Reading a nanobody interface on phospholipase D

A histidine, able both to hydrogen-bond and to lie against aromatic rings, marks this site on our target, phospholipase D from Actinomycetota. Nearby run strands and a long helix bearing both charged and hydrophobic side chains.

The target sequence is: MALSSLTELDQYKAAPFPPGYPDDTRTFYSPVDQVHQALKALLTSANKTIVVAMYGYDDTELNAVLQSALNDEKIYVQMSLDSTQAAGKSEHALLAPWLNDKVGNSIAIGHSEKSAIMHLKMVIIDGVDVITGSTNWSTGGESKQDNQLTVIRDPYVCAEARSRIDIIHDGMLKQMAARAGSGSAPQGGPAAT

The starting binder, a nanobody, is: EVQLVESGGGVVQPGGSLRLSCAASGFTFSKYSMSWVRQAPGKGPEWVSSIFGRRDFTLYADSVKGRFTISRDNSKNTLYLQMNSLRPEDTALYYCARDKITYDDGTYGFTFDHSSQGTLVTVSS

Here is the predicted structure of the unmutated complex.
């Protein structure tokens, strides 16, 4: 279920937010704040949609939350992952179960439109919370490096972010489709190999 | 038990139109992206168009953009290709296919794990 208030995340902040801090914004800084736990709580809170654009994808617990959500017919999951990071050994091992029958509807893996890295670390939950900042999903990014995680509960910020991420996702799908057209034979017919 | 059965092929003059259909069974159709592929005589397979997931995002090969329209009806488990302004170069055996993400040699892409038998489209005067 979506968080009723972002103040539910305050348990993950090392020092209390000052009086008057907006209820619709929460910030967390590794290594001092519990960034992994805040991320896990936010992802677990989803009941309609999870939209991810992520550069570093190497956290088994966060992957398990997303995999559970992907298998739930009530939740739409969309993932856009940078291909250079997704090709890493540990990242590929996390993604291998996703690449079977269920994944083609929700996951795109590729590069930026200018053939560079897709460097976002963003999530949109239920169209109401946007999570952004510098934090890749890894032990290093979440607990050791100096990183920021910012949560903004705002429908306009979410709509802007969703529009941009959808463009990135669709571009990656186009990249993946172009490889299918250039090298693959159709399956299931006489030409299937 | 996955089955894809296409129909709608035939002979048509340049500038004509055809609508191909692909009936799907044996899987949850709405969860898969789907594609049309064609193979002209003496050539390898050529990807034509794909339709993705729950957002109905579509992609087209440059050679058909503006003339062909892919669509789907999830309630009927049916994929469509509307082909307008047909040219002799469009002559091919047309297949529908179910997409699958592949990882090959450090690269992610799509391949097709199931395809229909194909329906012949001939465009000639």
């Amino acid at each position: 279920m979506a968080l009723s208030s972002l103040t539910e995340l305050d348990q993950y902040k090392a020092a209390p937010f000052p009086p008057g801090y907006p209820d619709d914004t929460r910030t967390f800084y590794s290594p001092v704040d519990q960034v992994h736990q805040a991320l896990k709580a936010l992802l677990t809170s989803a009941n309609k949609t999870i939209v991810v654009a992520m550069y570093g994808y190497d956290d088994t617990e966060l992957n398990a939350v997303l995999q559970s959500a992907l298998n739930d017919e009530k939740i739409y999951v969309q993932m856009s992952l940078d291909s250079t990071q997704a090709a890493g050994k540990s990242e590929h091992a996390l993604l291998a179960p996703w690449l079977n029958d269920k994944v083609g509807n929700s996951i795109a893996i590729g590069h930026s439109e200018k053939s560079a890295i897709m460097h976002l670390k963003m999530v949109i939950i239920d169209g109401v919370d946007v999570i952004t900042g510098s934090t890749n999903w890894s032990t290093g990014g979440e607990s050791k490096q100096d990183n920021q995680l910012t949560v903004i509960r705002d429908p306009y910020v979410c709509a802007e972010a969703r529009s941009r991420i959808d463009i990135i996702h669709d571009g990656m799908l186009k990249q993946m489709a172009a490889r299918a057209g250039s090298g693959s034979a159709p399956q299931g017919g006489p030409a299937a190999t | 038990e996955v089955q894809l059965v296409e129909s709608g092929g035939g002979v048509v003059q340049p500038g004509g139109s055809l609508r191909l259909s692909c009936a799907a069974s044996g899987f949850t159709f709405s969860k898969y992206s789907m594609s049309w592929v064609r193979q002209a005589p003496g050539k390898g397979p050529e990807w034509v168009s794909s339709i993705f997931g729950r957002r109905d995002f579509t992609l087209y090969a440059d050679s058909v953009k503006g003339r062909f329209t892919i669509s789907r009806d999830n309630s009927k488990n049916t994929l469509y290709l509307q082909m307008n302004s047909l040219r002799p170069e469009d002559t091919a055996l047309y297949y529908c296919a179910r997409d699958k993400i592949t990882y090959d040699d450090g690269t992610y892409g799509f391949t097709f794990d199931h395809s229909s038998q194909g329906t012949l489209v001939t465009v000639s005067s």

Every structure and every effect on binding here is computed rather than measured. Numbering runs sequentially along each chain and follows no antibody scheme. Each step edits the incumbent, the best binder so far.

What is the predicted consequence of Tyr108→Met for binding? Decline. This CDR3 tyrosine rests against the target's Ala86, Leu99 and Ile109 and hydrogen-bonds to His92, Arg179 and the Ala86 backbone. With methionine, the binder cannot be placed reliably, suggesting that a flexible chain substitutes poorly for a ring and hydroxyl.

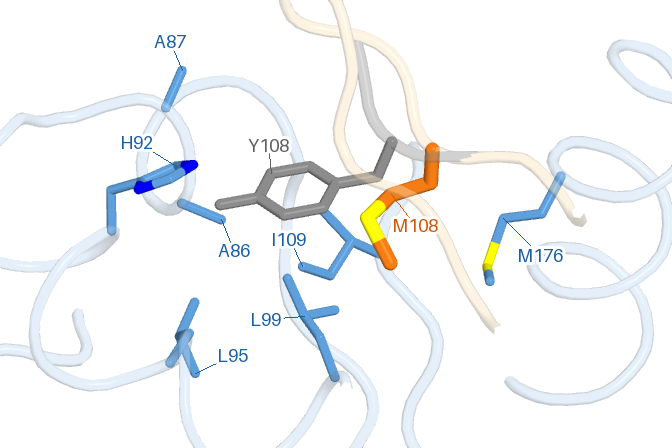
Tyr108→Met, with the old side chain gray, the new orange, and target residues including Ala86, His92 and Ile109 blue. Here and below, any dashes link polar atoms that lie close in one sampled model; some don't hold up in repeat predictions, and the text doesn't count them.

How would you characterise the impact of Ser33→Thr with Phe52→Arg on the bound state? It is predicted to be destabilised. Ser33 has no steady partner, Phe52 touches the target's Leu173, and the variant's position is uncertain. Charge beside a leucine may be costly, but the edits cannot be judged separately.

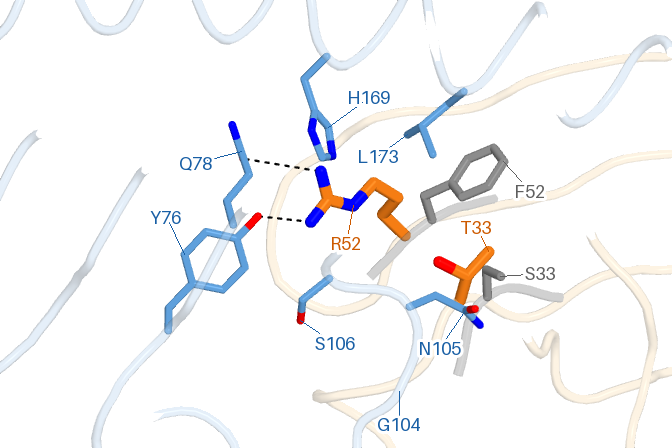
Phe52→Arg and Ser33→Thr, with target Tyr76, Asn105 and Leu173.

Does Ile101→Val make this a better binder? No, it is predicted to be about the same, so isoleucine stays. The shorter valine loses the target's Ile107 but keeps Leu99 and Met176, which apparently suffices in this hydrophobic patch.

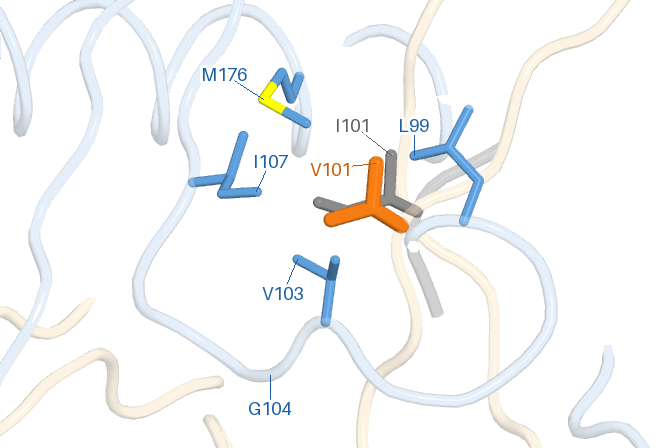
Ile101→Val, with target Leu99, Ile107 and Met176.

Does Phe110→Tyr leave affinity intact? No, predicted affinity drops. Phenylalanine lies against Leu173, Met176 and Ala177 on the target's long helix, whereas tyrosine yields no dependable complex. Its hydroxyl may be hard to bury on this greasy surface.

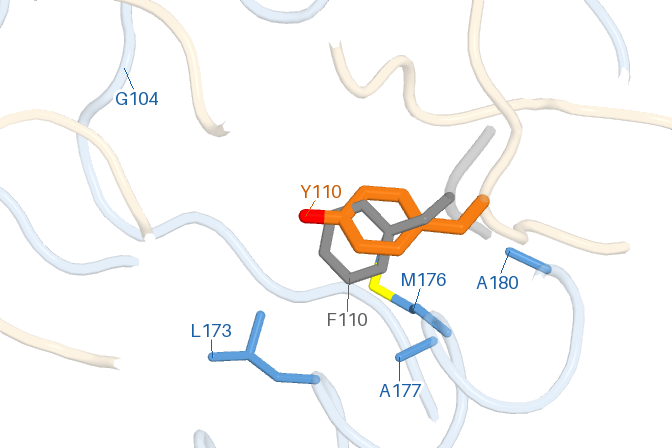
Phe110→Tyr, with target Leu173, Met176 and Ala177.

What verdict describes the computed effect of Ser30→Phe with Phe57→His? Negligible. Phe30 reaches the target's Glu73, where serine had no lasting contact. His57 trades the target's Leu173 for Asp166 and His169 and adds a hydrogen bond to Asp170. New contacts need not bring a net gain, and neither edit is kept.

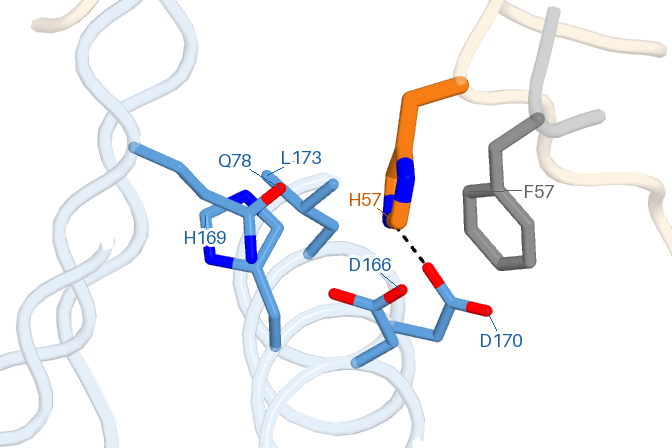
Phe57→His, with target Asp166, His169, Asp170 and Leu173.

What does Leu59→Arg do to the bound state? The modelled complex is destabilised. Leucine touches the target's Leu173 and Lys174, while arginine leaves the binding arrangement unresolved. Losing a hydrophobic contact and bringing positive charge toward a lysine could both contribute.

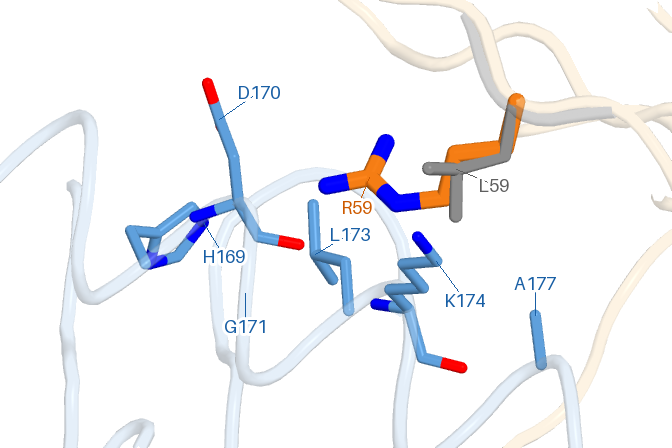
Leu59→Arg laid onto the earlier pose, with target Asp170, Leu173 and Lys174.

Do Lys100→Glu and Tyr108→His make a better binder? No, a far worse one is predicted, with no convincing placement. Lys100 only grazes the target's Leu99 and Asn100, whereas Tyr108 is extensively engaged. The smaller histidine may fall short of the tyrosine's partners, though the charge reversal could also matter.

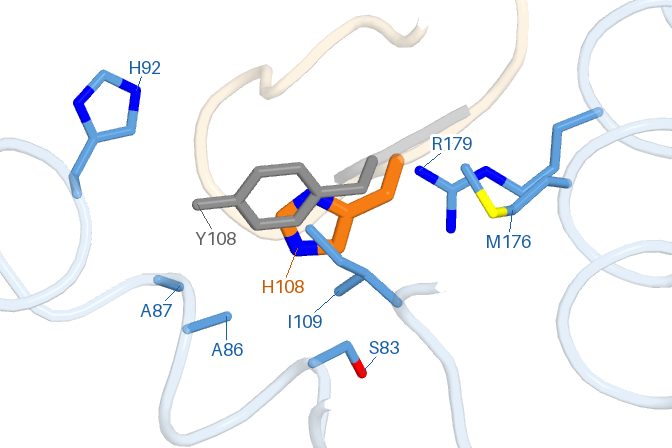
Tyr108→His, with target Ala86, His92 and Arg179.

Does His114→Lys preserve affinity? Yes, predicted affinity is essentially intact. Histidine merely brushes the target's Gln187, and lysine finds no regular partner. The binder shifts, its Phe57 gaining the target's Lys174 as its Trp47 leaves Ala177. The incumbent stays.

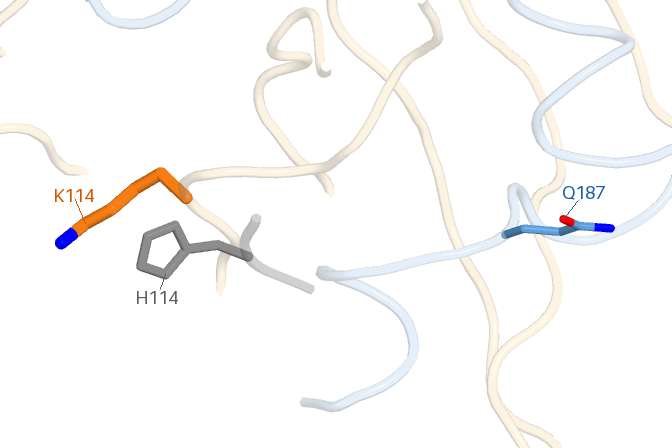
His114→Lys, with target Gln187.

What is the expected consequence of Gly53→Pro with Asp113→Glu? Improvement. In CDR2, proline settles against the target's Asn105, which glycine hardly reached, while position 113 loses a faint contact with the target's Gln187. The binder shifts, bringing its Phe112 onto the target's Ala180. Proline may fill space and stiffen the loop, but credit belongs to the pair, and both enter the incumbent.

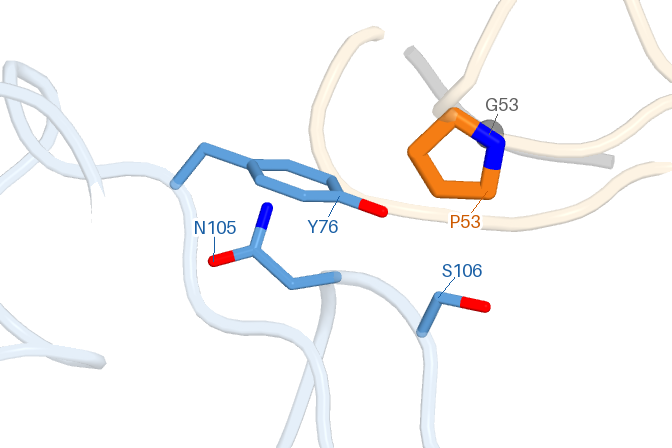
Gly53→Pro, with target Tyr76, Asn105 and Ser106.

How do Tyr32→Phe and Tyr103→Asn affect the bound state? They destabilise it in the prediction. Phe32 keeps the target's Val103 and Gly104 and adds Lys102. Asn103 still touches the target's His92 and adds a hydrogen bond to it. These contacts do not explain the decline.

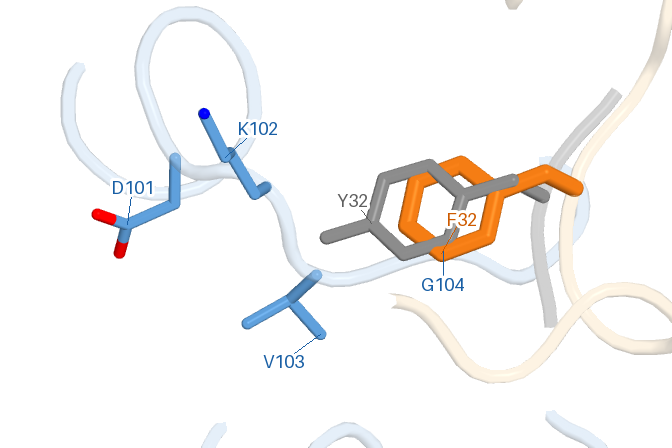
Tyr32→Phe, with target Lys102, Val103 and Gly104.

Does Tyr103→Asn alone make a better binder? No, a worse one is predicted, so this edit is harmful by itself. The hydrogen bond to the target's His92 appears again. A broad aromatic ring against that histidine may be worth more than a small amide bonded to it.

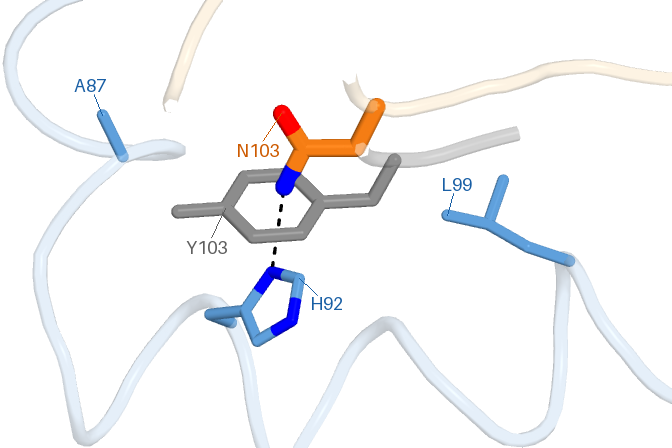
Tyr103→Asn, with target Ala87, His92 and Leu99.

Does Arg54→Gly leave affinity unchanged? No, predicted affinity actually increases, and the edit is carried forward. In the incumbent, Arg54 forms salt bridges with the target's Asp166 and Asp170, whereas glycine just skims Tyr76. However, the binder's Arg55 now lies against Asp166, and its Tyr32 and Tyr103 gain hydrogen bonds to the target backbone at Asp101 and Ala87. Perhaps adjacent arginines crowded the same acidic patch, or glycine lets the loop relax.

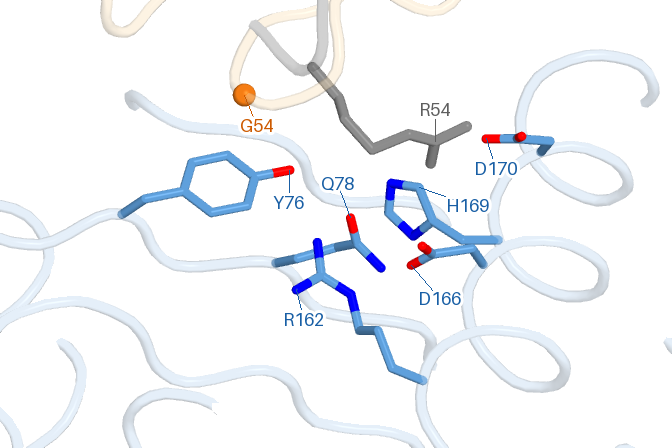
Arg54→Gly, with target Tyr76, Asp166 and Asp170.

Which word sums up the modelled effect of Tyr108→Thr on binding? Decline. Threonine gives up the tyrosine's contacts around the target's Ala86 and His92, retaining only a glancing touch on Arg179. It is probably too short to span this pocket.

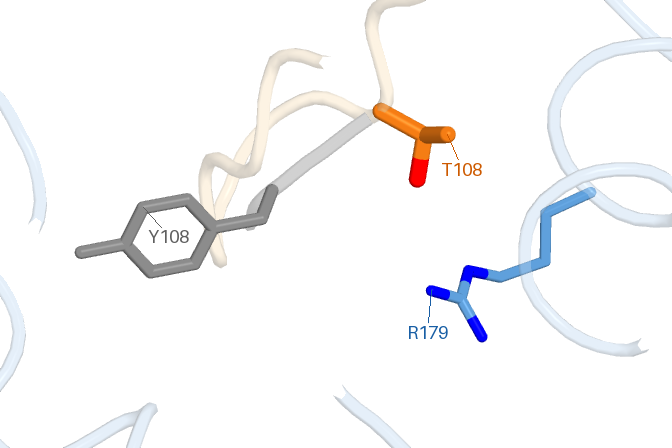
Tyr108→Thr, with the old binder laid onto the new pose beside target Arg179.

How would you describe the bound state after Arg55→Gln with Leu59→Lys? It is predicted to be greatly destabilised. Arg55 forms salt bridges with the target's Asp166 and Asp170 and hydrogen-bonds to Gln78, while glutamine bonds to the target's Lys74 backbone instead. Position 59 trades the target's Lys174 for a salt bridge to Asp170, and the shifted binder's Phe52 leaves Leu173. Losing the arginine plausibly unmoors CDR2, though either edit could contribute.

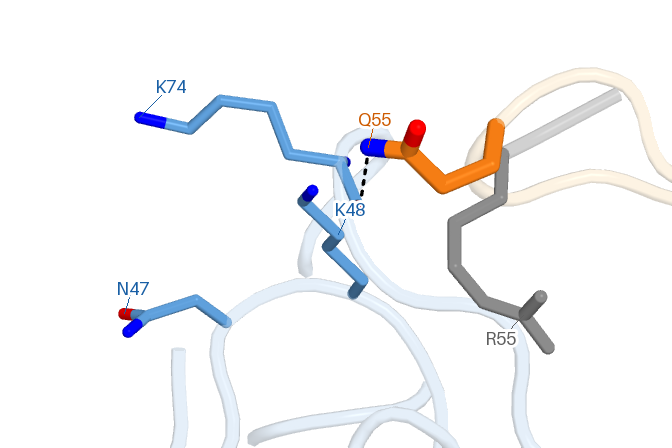
Arg55→Gln, with the old binder laid onto the new pose beside target Asn47, Lys48 and Lys74.

Does Arg55→Leu improve the binder? No, it is predicted to be far worse, and no trustworthy arrangement emerges. Leucine can form neither the salt bridges nor the side-chain hydrogen bond, which supports the inference that the target's acidic patch needs a positive partner here.

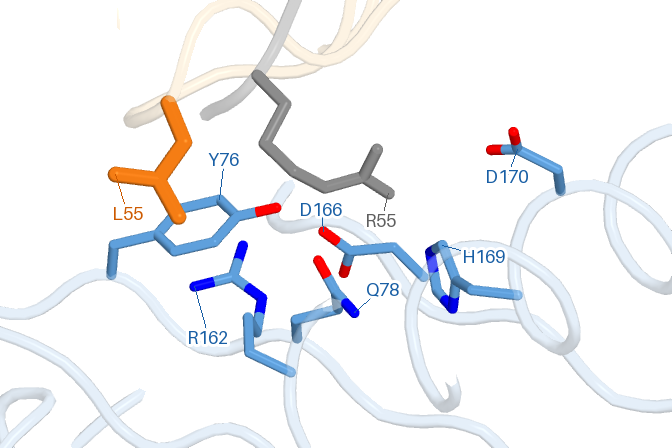
Arg55→Leu, with target Gln78, Asp166 and Asp170.

Does Tyr108→Leu leave affinity intact? No, predicted affinity drops sharply. Leucine touches the target's Ile107, Ile109 and Met176 and keeps the backbone hydrogen bond to Arg179, but loses those to Ala86 and His92. The binder shifts, and its framework residues Val37 and Pro45 leave the target's Pro186. Hydrophobicity alone seems insufficient at this position.

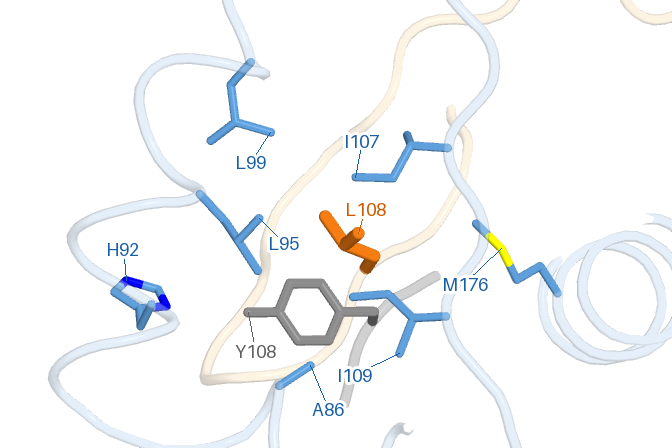
Tyr108→Leu, with target His92, Ile107, Ile109 and Met176.

The best design overall carries Gly53→Pro, Arg54→Gly and Asp113→Glu. It ranks far above the start in predicted binding, with moderate confidence in its modelled interface.

Its sequence is: EVQLVESGGGVVQPGGSLRLSCAASGFTFSKYSMSWVRQAPGKGPEWVSSIFPGRDFTLYADSVKGRFTISRDNSKNTLYLQMNSLRPEDTALYYCARDKITYDDGTYGFTFEHSSQGTLVTVSS

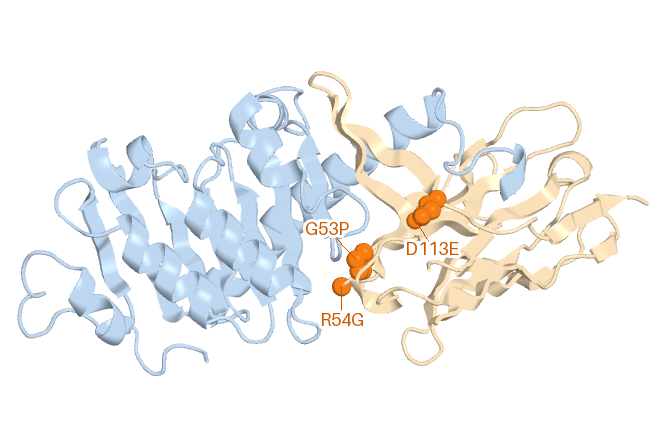
The whole final complex, target pale blue and binder pale orange, with side chains that differ from the start as orange spheres.

What, then, does this target want from a binder? The predictions favour tyrosines at binder positions 103 and 108 beside the target's His92, with Tyr108 supplying reach, packing and hydrogen bonds together. They favour arginine at 55 facing the target's Asp166 and Asp170, phenylalanine at 110 on the hydrophobic stretch of helix, and isoleucine or valine at 101. In and around CDR2 they prefer glycine at 54 and leucine at 59. Phenylalanine at 52 and proline at 53 also fit, on evidence from paired edits only.

The predictions discourage smaller or non-aromatic replacements for those tyrosines, a hydroxyl at 110, a neutral residue at 55, and arginine at 54 or 59. They also caution against keeping a side chain merely because it forms a hydrogen bond or salt bridge.